Substitutions in a minibinder against a BFN domain-containing protein

Our target is a BFN domain-containing protein from Bacteria candidate phyla.

Target sequence: MDNTLGTNKPAPVKMVNFIAGLLIDLPSRSKVVSVEVESGTYLVTVASANGGVSLHHLSAWDVSRSMRGDPDAIAVLRADLGRHAMAV

Starting binder: MYPYDLSVDGKTLKIDQVMDRDGEFRKVEKAEYFDEQEGYTIYILFYKDKNGKDRSFFFVVYPDMLQ

Here is the predicted structure of the unmutated complex.
């Protein structure tokens, strides 16, 4: 019943889990705090262990391709999320 | 630093303000439990933007952020 086109869970949960998974692979100890979807963009707020908060605008196109396993899109997302999630 | 004051009572999230897209704090109109994963819980928070438009977003709460 929770089968939708391209997902087995509501898309927001699957997307949050996907982004959180990308952060686990990074050397930082950052966590996803919020995700707002608007007009082809995901606005993602990430909190670091040192208390820093960074704001990331992720293209819905890159997110979609990444969730389908496109390694170039995954690399783009990781680079973006890692740039502001690292300790200063 | 996590800029929110919040607490959780059962599945109910109590939070007064959230940051909008422009970095401004807005009053939270409603918070609804959405789902739970291992290690965190997902809520939907509702607020009105600076133009009075209803907006919502996914908010993630981790156990270590409850303190």
């Amino acid at each position: 019943m929770d089968n939708t086109l391209g997902t087995n869970k509501p898309a927001p949960v699957k997307m949050v889990n996907f982004i959180a998974g990308l952060l686990i692979d990074l050397p930082s100890r950052s966590k996803v705090v919020s995700v707002e979807v608007e007009s082809g963009t995901y606005l993602v707020t990430v909190a670091s262990a040192n208390g820093g908060v960074s704001l990331h605008h992720l293209s819905a196109w890159d997110v979609s391709r990444s969730m389908r396993g496109d390694p170039d899109a995954i690399a783009v997302l990781r680079a973006d999320l890692g740039r502001h999630a690292m300790a200063v | 630093m996590y800029p929110y004051d919040l607490s959780v009572d059962g599945k109910t999230l109590k939070i007064d303000q959230v940051m909008d897209r422009d970095g401004e704090f807005r009053k939270v109109e409603k918070a609804e439990y959405f789902d739970e994963q291992e290690g965190y819980t997902i809520y939907i928070l509702f607020y009105k933007d600076k133009n009075g438009k209803d907006r919502s977003f996914f908010f993630v709460v981790y156990p270590d952020m409850l303190q």

All structures and outcomes here are computational: a prediction, not an assay, decides each verdict.

1. Introduced into the starting binder, Y40I produces no net change in predicted binding. The tyrosine hydrogen-bonds to target N17, while isoleucine rests against target V16, and binder R21 stops packing against target E38. The new hydrophobic contact may offset the losses. The starting design remains our best so far, the incumbent.

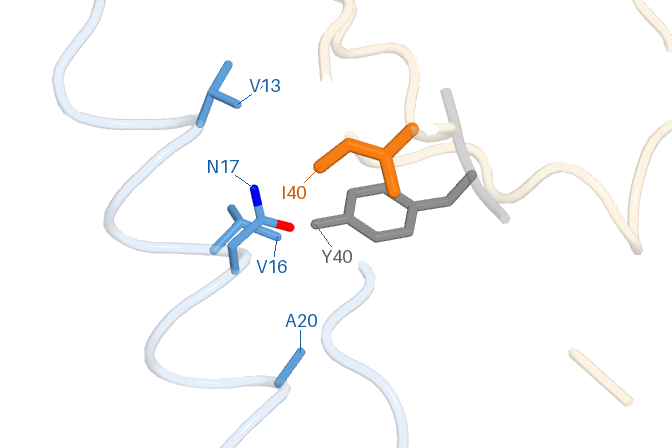
Y40I near target V13, V16, N17 and A20, with the old side chain gray, the new one orange and target residues blue. The close-ups each come from a single predicted structure, whose polar contacts are dashed; the text goes by what most predictions agree on, which may be fewer bonds.

2. Next is Y4V with Y47E, and the computed verdict is an impaired binder. In the incumbent, Y4 lies against target V33 and Y47 hydrogen-bonds to target E36. The variant cannot be placed reliably on the target. A glutamate facing E36 could be repelled, but we cannot separate that from removing the ring at position 4.

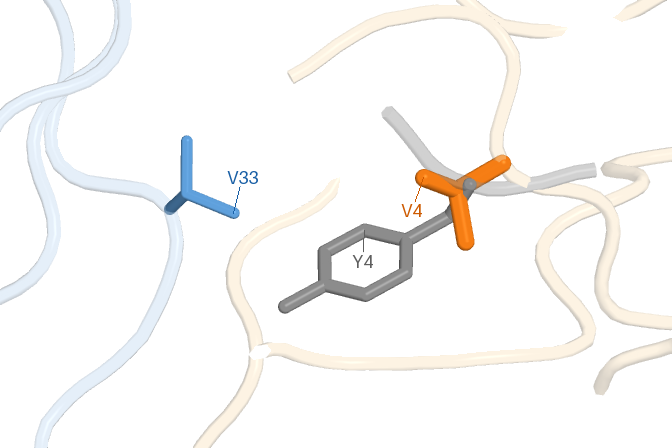
Y4V beside target V33.

3. Against the incumbent, the variant with R21V and F58H loses heavily on predicted affinity. Binder R21 forms a salt bridge with target E38 and touches L43, while binder F58 meets target P12 and pairs its backbone with V35. The variant's placement is uncertain. Losing the charge, making the ring more polar, or both could be responsible.

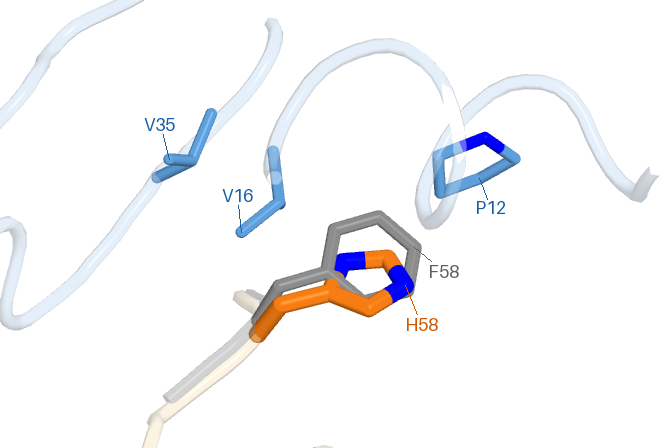
F58H overlaid on the earlier design's pose, with target P12, V16 and V35.

4. Introduced into the incumbent, V60L produces a gain in predicted binding. This strand position keeps its packing and backbone hydrogen bond with target V33, and now also reaches V16 on the target's helix. One extra carbon seems to bridge strand and helix, outweighing a lost contact between binder I42 and target V13. We carry V60L forward.

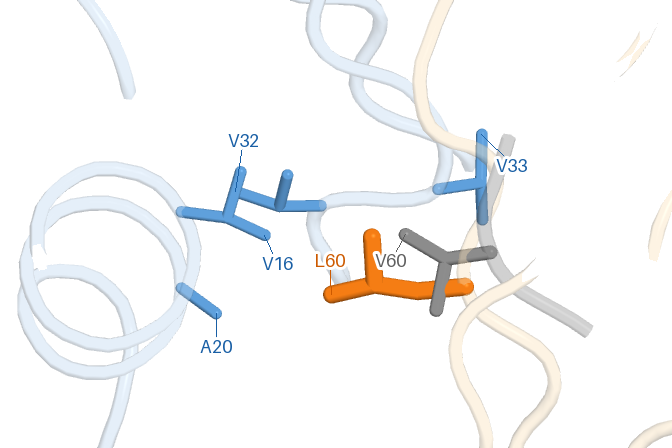
V60L among target V16, A20, V32 and V33.

5. For M1S, the computed verdict is a greatly improved binder. Methionine bonds through its backbone to the backbone of A49, in a target loop; serine reaches that backbone with its hydroxyl. Binder M65 meanwhile loses touch with target V33. A small polar residue may fit this loop more comfortably, and the variant becomes the incumbent.

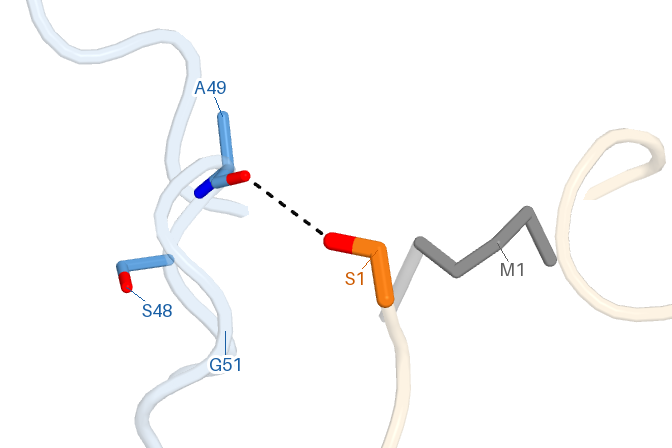
M1S beside target S48, A49 and G51.

6. Against the incumbent, Y4L with Y62F loses heavily on predicted affinity. Binder Y4 covers target V33, while Y62 leans on target K31 and V32 and hydrogen-bonds to the V32 backbone. The substitutions remove a ring from one site and a hydroxyl from the other. Either could matter, and the variant gives no dependable structure to inspect.

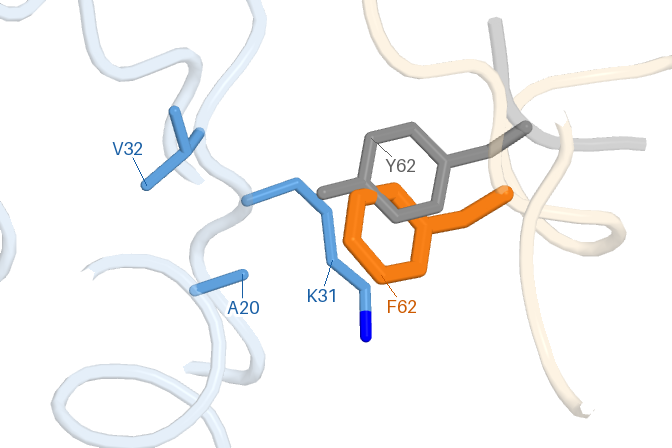
Y62F with target A20, K31 and V32.

7. On its own, F58S produces a loss in predicted binding. Phenylalanine nestles against target A11, P12 and V16; of these, serine keeps only V16, although binder I44 gains target P10. The backbone bond to target V35 survives, which suggests that the cost lies in the ring's hydrophobic packing.

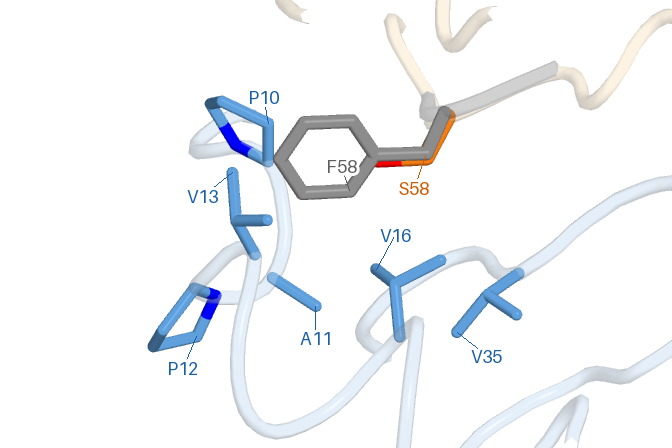
F58S among target P10, A11, P12, V13, V16 and V35.

8. For S1L with S56I, the computed verdict is a severely impaired binder. Leucine replaces the hydroxyl's bond with backbone bonds to target A49 and G51, and binder Y2 picks up target K31, S48 and A49. Position 56 only grazes target E36, before and after. Added contacts evidently guarantee nothing, and these changes do not readily explain so large a drop.

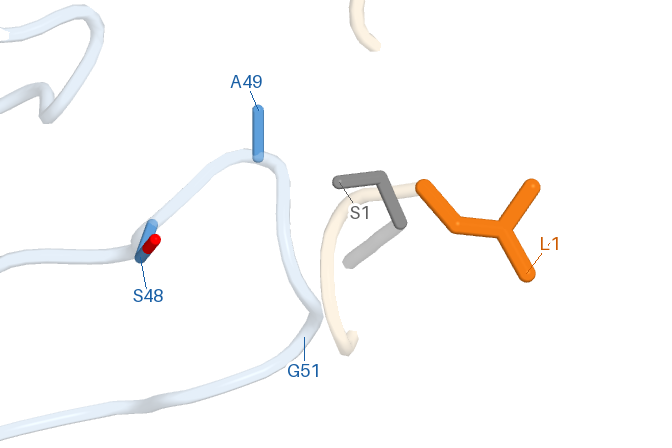
S1L beside target S48, A49 and G51.

9. Against the incumbent, the S1Q variant loses on predicted affinity. Glutamine gives up the bond to target A49 and merely brushes N50 and G51, though binder M65 regains target V33. Polarity alone seems insufficient here; serine's short reach probably matters too.

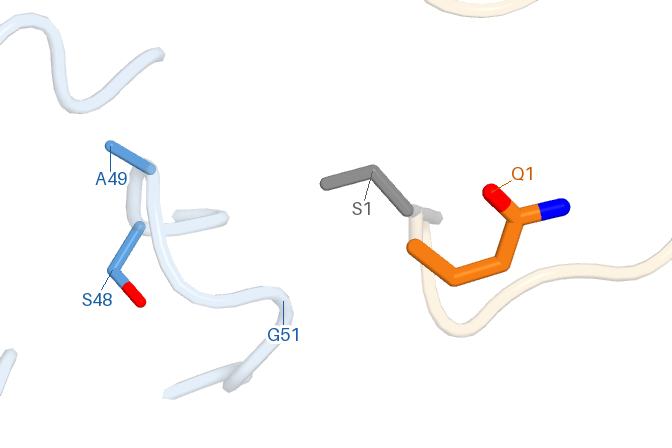
S1Q beside target S48, A49 and G51.

10. Introduced into the incumbent, R21K produces a loss in predicted binding. From its loop, arginine forms salt bridges with target E36 and E38. Lysine still touches E38 but makes neither bridge. The charge is unchanged, so arginine's broad, forked tip may be what lets it engage these carboxylates.

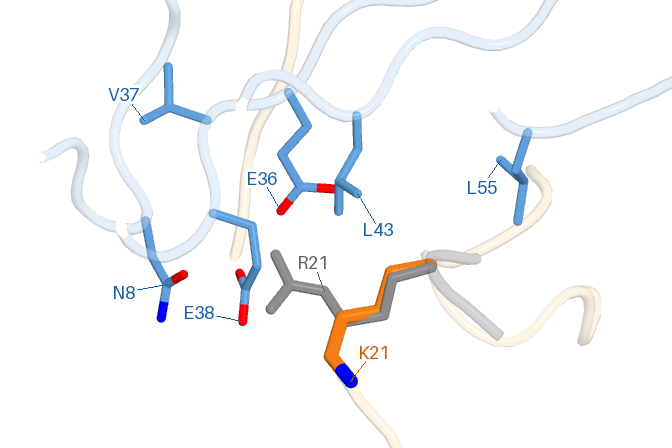
R21K with target E36, E38, L43 and nearby residues.

11. Now take K53I with F58I, where the computed verdict is an impaired binder. Position 53 makes no lasting target contact in either form. Binder I58 keeps target V16 and the V35 backbone bond, but trades A11 and P12 for P10. As with F58S, the missing ring is a plausible cause, though K53I may contribute.

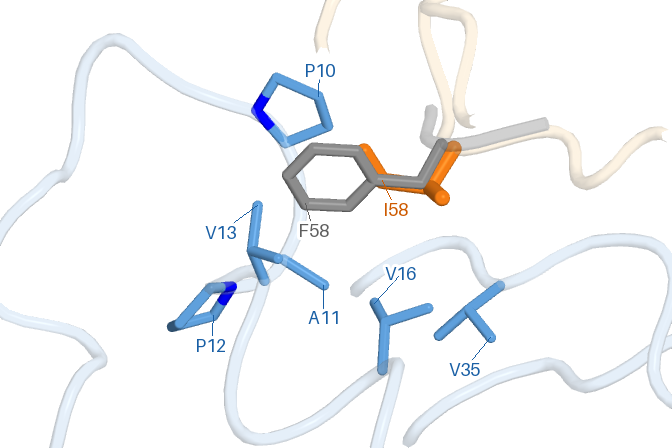
F58I among target P10, A11, P12, V13, V16 and V35.

12. Against the incumbent, F57L with D64E wins on predicted affinity. Leucine lies across target S34 and E36, just as phenylalanine does. The longer glutamate keeps the salt bridge to target K31 and adds packing against it, while binder R21 loses its bridge to target E36. The added packing may help, but neither substitution is tested alone. Both go forward.

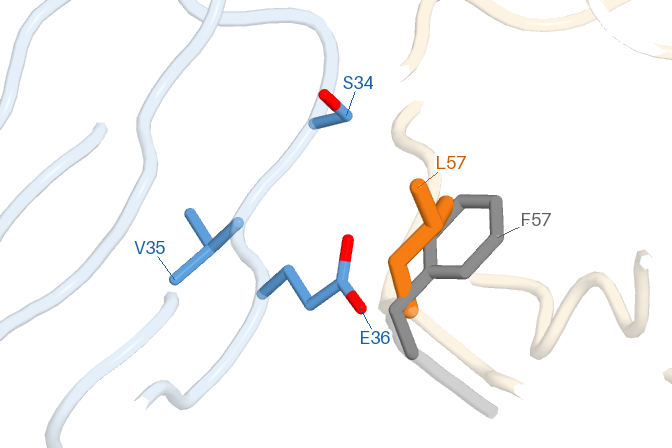
F57L over target S34, V35 and E36.

13. Introduced into this new incumbent, S56F produces no net change in predicted binding. Serine here hydrogen-bonds to the backbone of target N8, whereas phenylalanine only skims target E36. That bond to a target loop appears dispensable, and the incumbent stays.

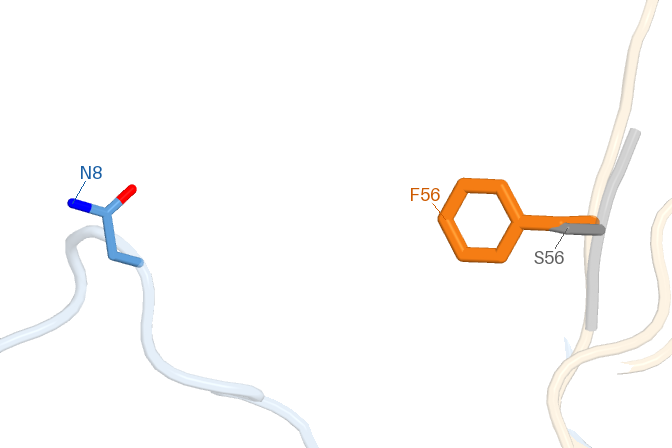
S56F near target N8.

14. For P3N with Y62Q, the computed verdict is a severely impaired binder. Proline sits against target G51 and V53, while asparagine finds no stable partner. Binder Q62 retains target K31 but loses both the packing and the hydrogen bond at V32. Two binder loops give up contacts together, so we cannot apportion the damage.

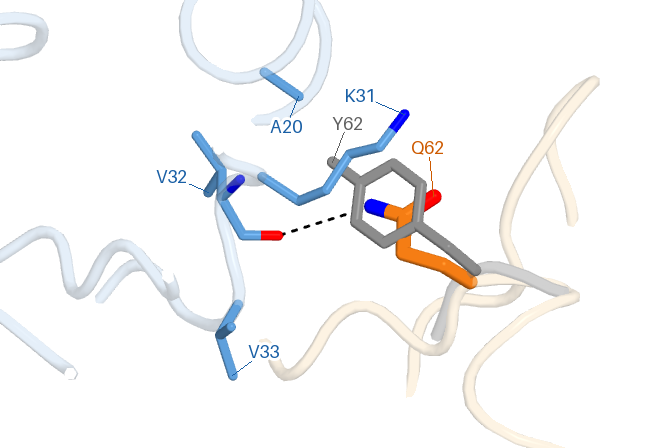
Y62Q with target A20, K31, V32 and V33.

15. Against the incumbent, F58D with M65A loses by a wide margin on predicted affinity. Binder F58 contacts target P10, A11 and V16, and binder M65 contacts target V33. We have no trustworthy arrangement for the variant. A charge in that nonpolar patch is probably costly, and shortening M65 may add to the cost.

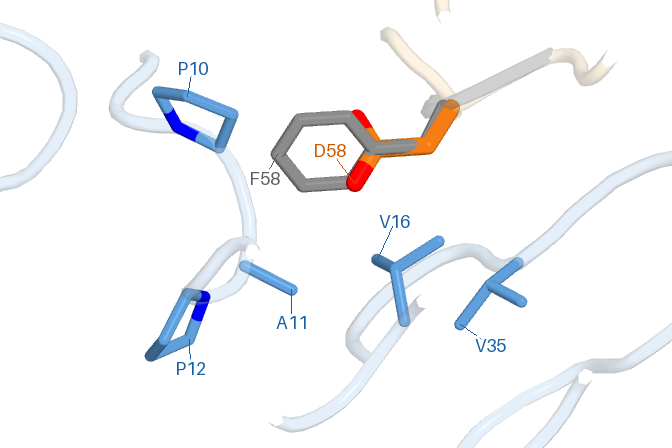
F58D overlaid on the earlier design's pose, with target P10, A11, P12, V16 and V35.

16. Together, S1V and L60Y produce a large loss in predicted binding. Valine keeps the backbone bonds that serine now makes with target A49 and G51. Tyrosine adds target V32 and S34 to leucine's contacts, but the binder shifts. Its N-terminal loop gains contacts at target R29 and A47, while F34, Q37 and Y40 lose their packing on the target helix. The ring may be too bulky, although S1V could share the blame.

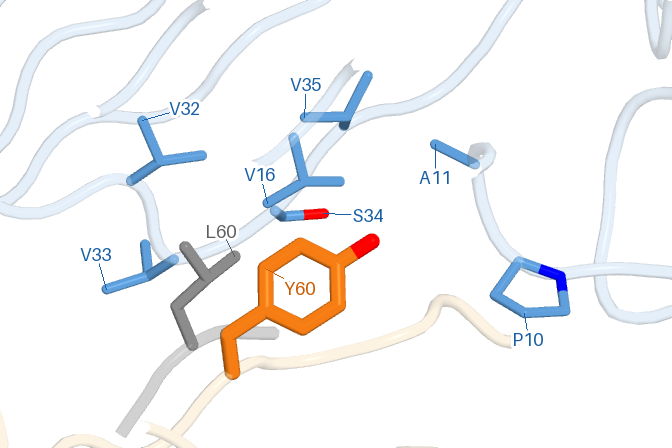
L60Y among target V16, V32, V33, S34 and nearby residues.

17. For P3A with L60F, the computed verdict is an impaired binder. Alanine loses proline's hold on target G51 and V53. Phenylalanine adds target A20, V32 and V35, and again the binder moves. Its D35 gains a hydrogen bond to target N17, but Y2, Y4 and R55 lose target A47, V33 and E36, respectively. Crowding at position 60 would fit both shifts, though neither variant isolates it.

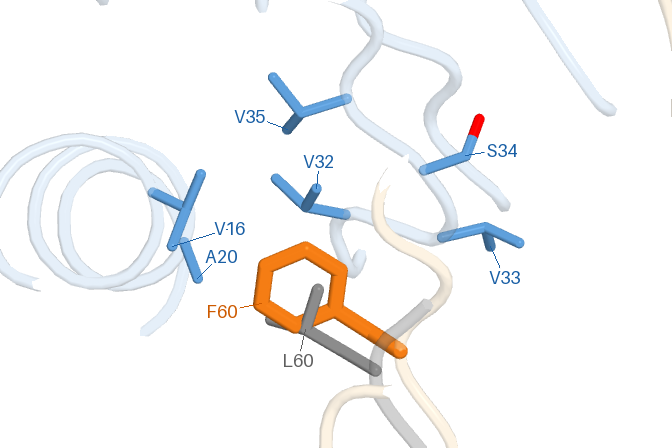
L60F among target V16, A20, V32, V33, S34 and V35.

The best design overall is variant 12, carrying M1S, F57L, V60L and D64E. It is predicted to bind far better than the start, with a confidently modelled interface.

Final binder: SYPYDLSVDGKTLKIDQVMDRDGEFRKVEKAEYFDEQEGYTIYILFYKDKNGKDRSLFFLVYPEMLQ

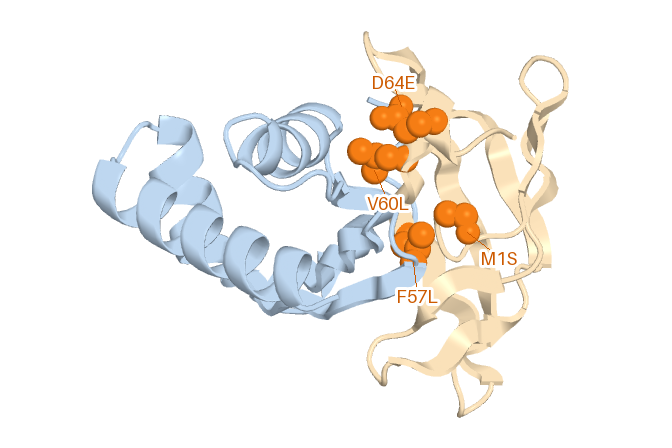
The final complex, with the target pale blue, the binder pale orange and side chains that differ from the start as orange spheres.

So what does this target want? The predictions favor a binder strand that pairs with target V33 and V35, with phenylalanine at 58 and leucine at 60 reaching toward target V16. They favor a small, polar serine at position 1 and arginine at 21, facing the target's glutamates. L57 and E64 are favored as a pair, with E64 meeting target K31. Paired substitutions suggest, less firmly, keeping binder P3 and the tyrosines at 4, 47 and 62, while positions 40 and 56 each tolerate the hydrophobic replacement tested alone. The predictions argue against larger residues at 1, lysine at 21, small or polar residues at 58 and, more tentatively, aromatic rings at 60, even when these add contacts.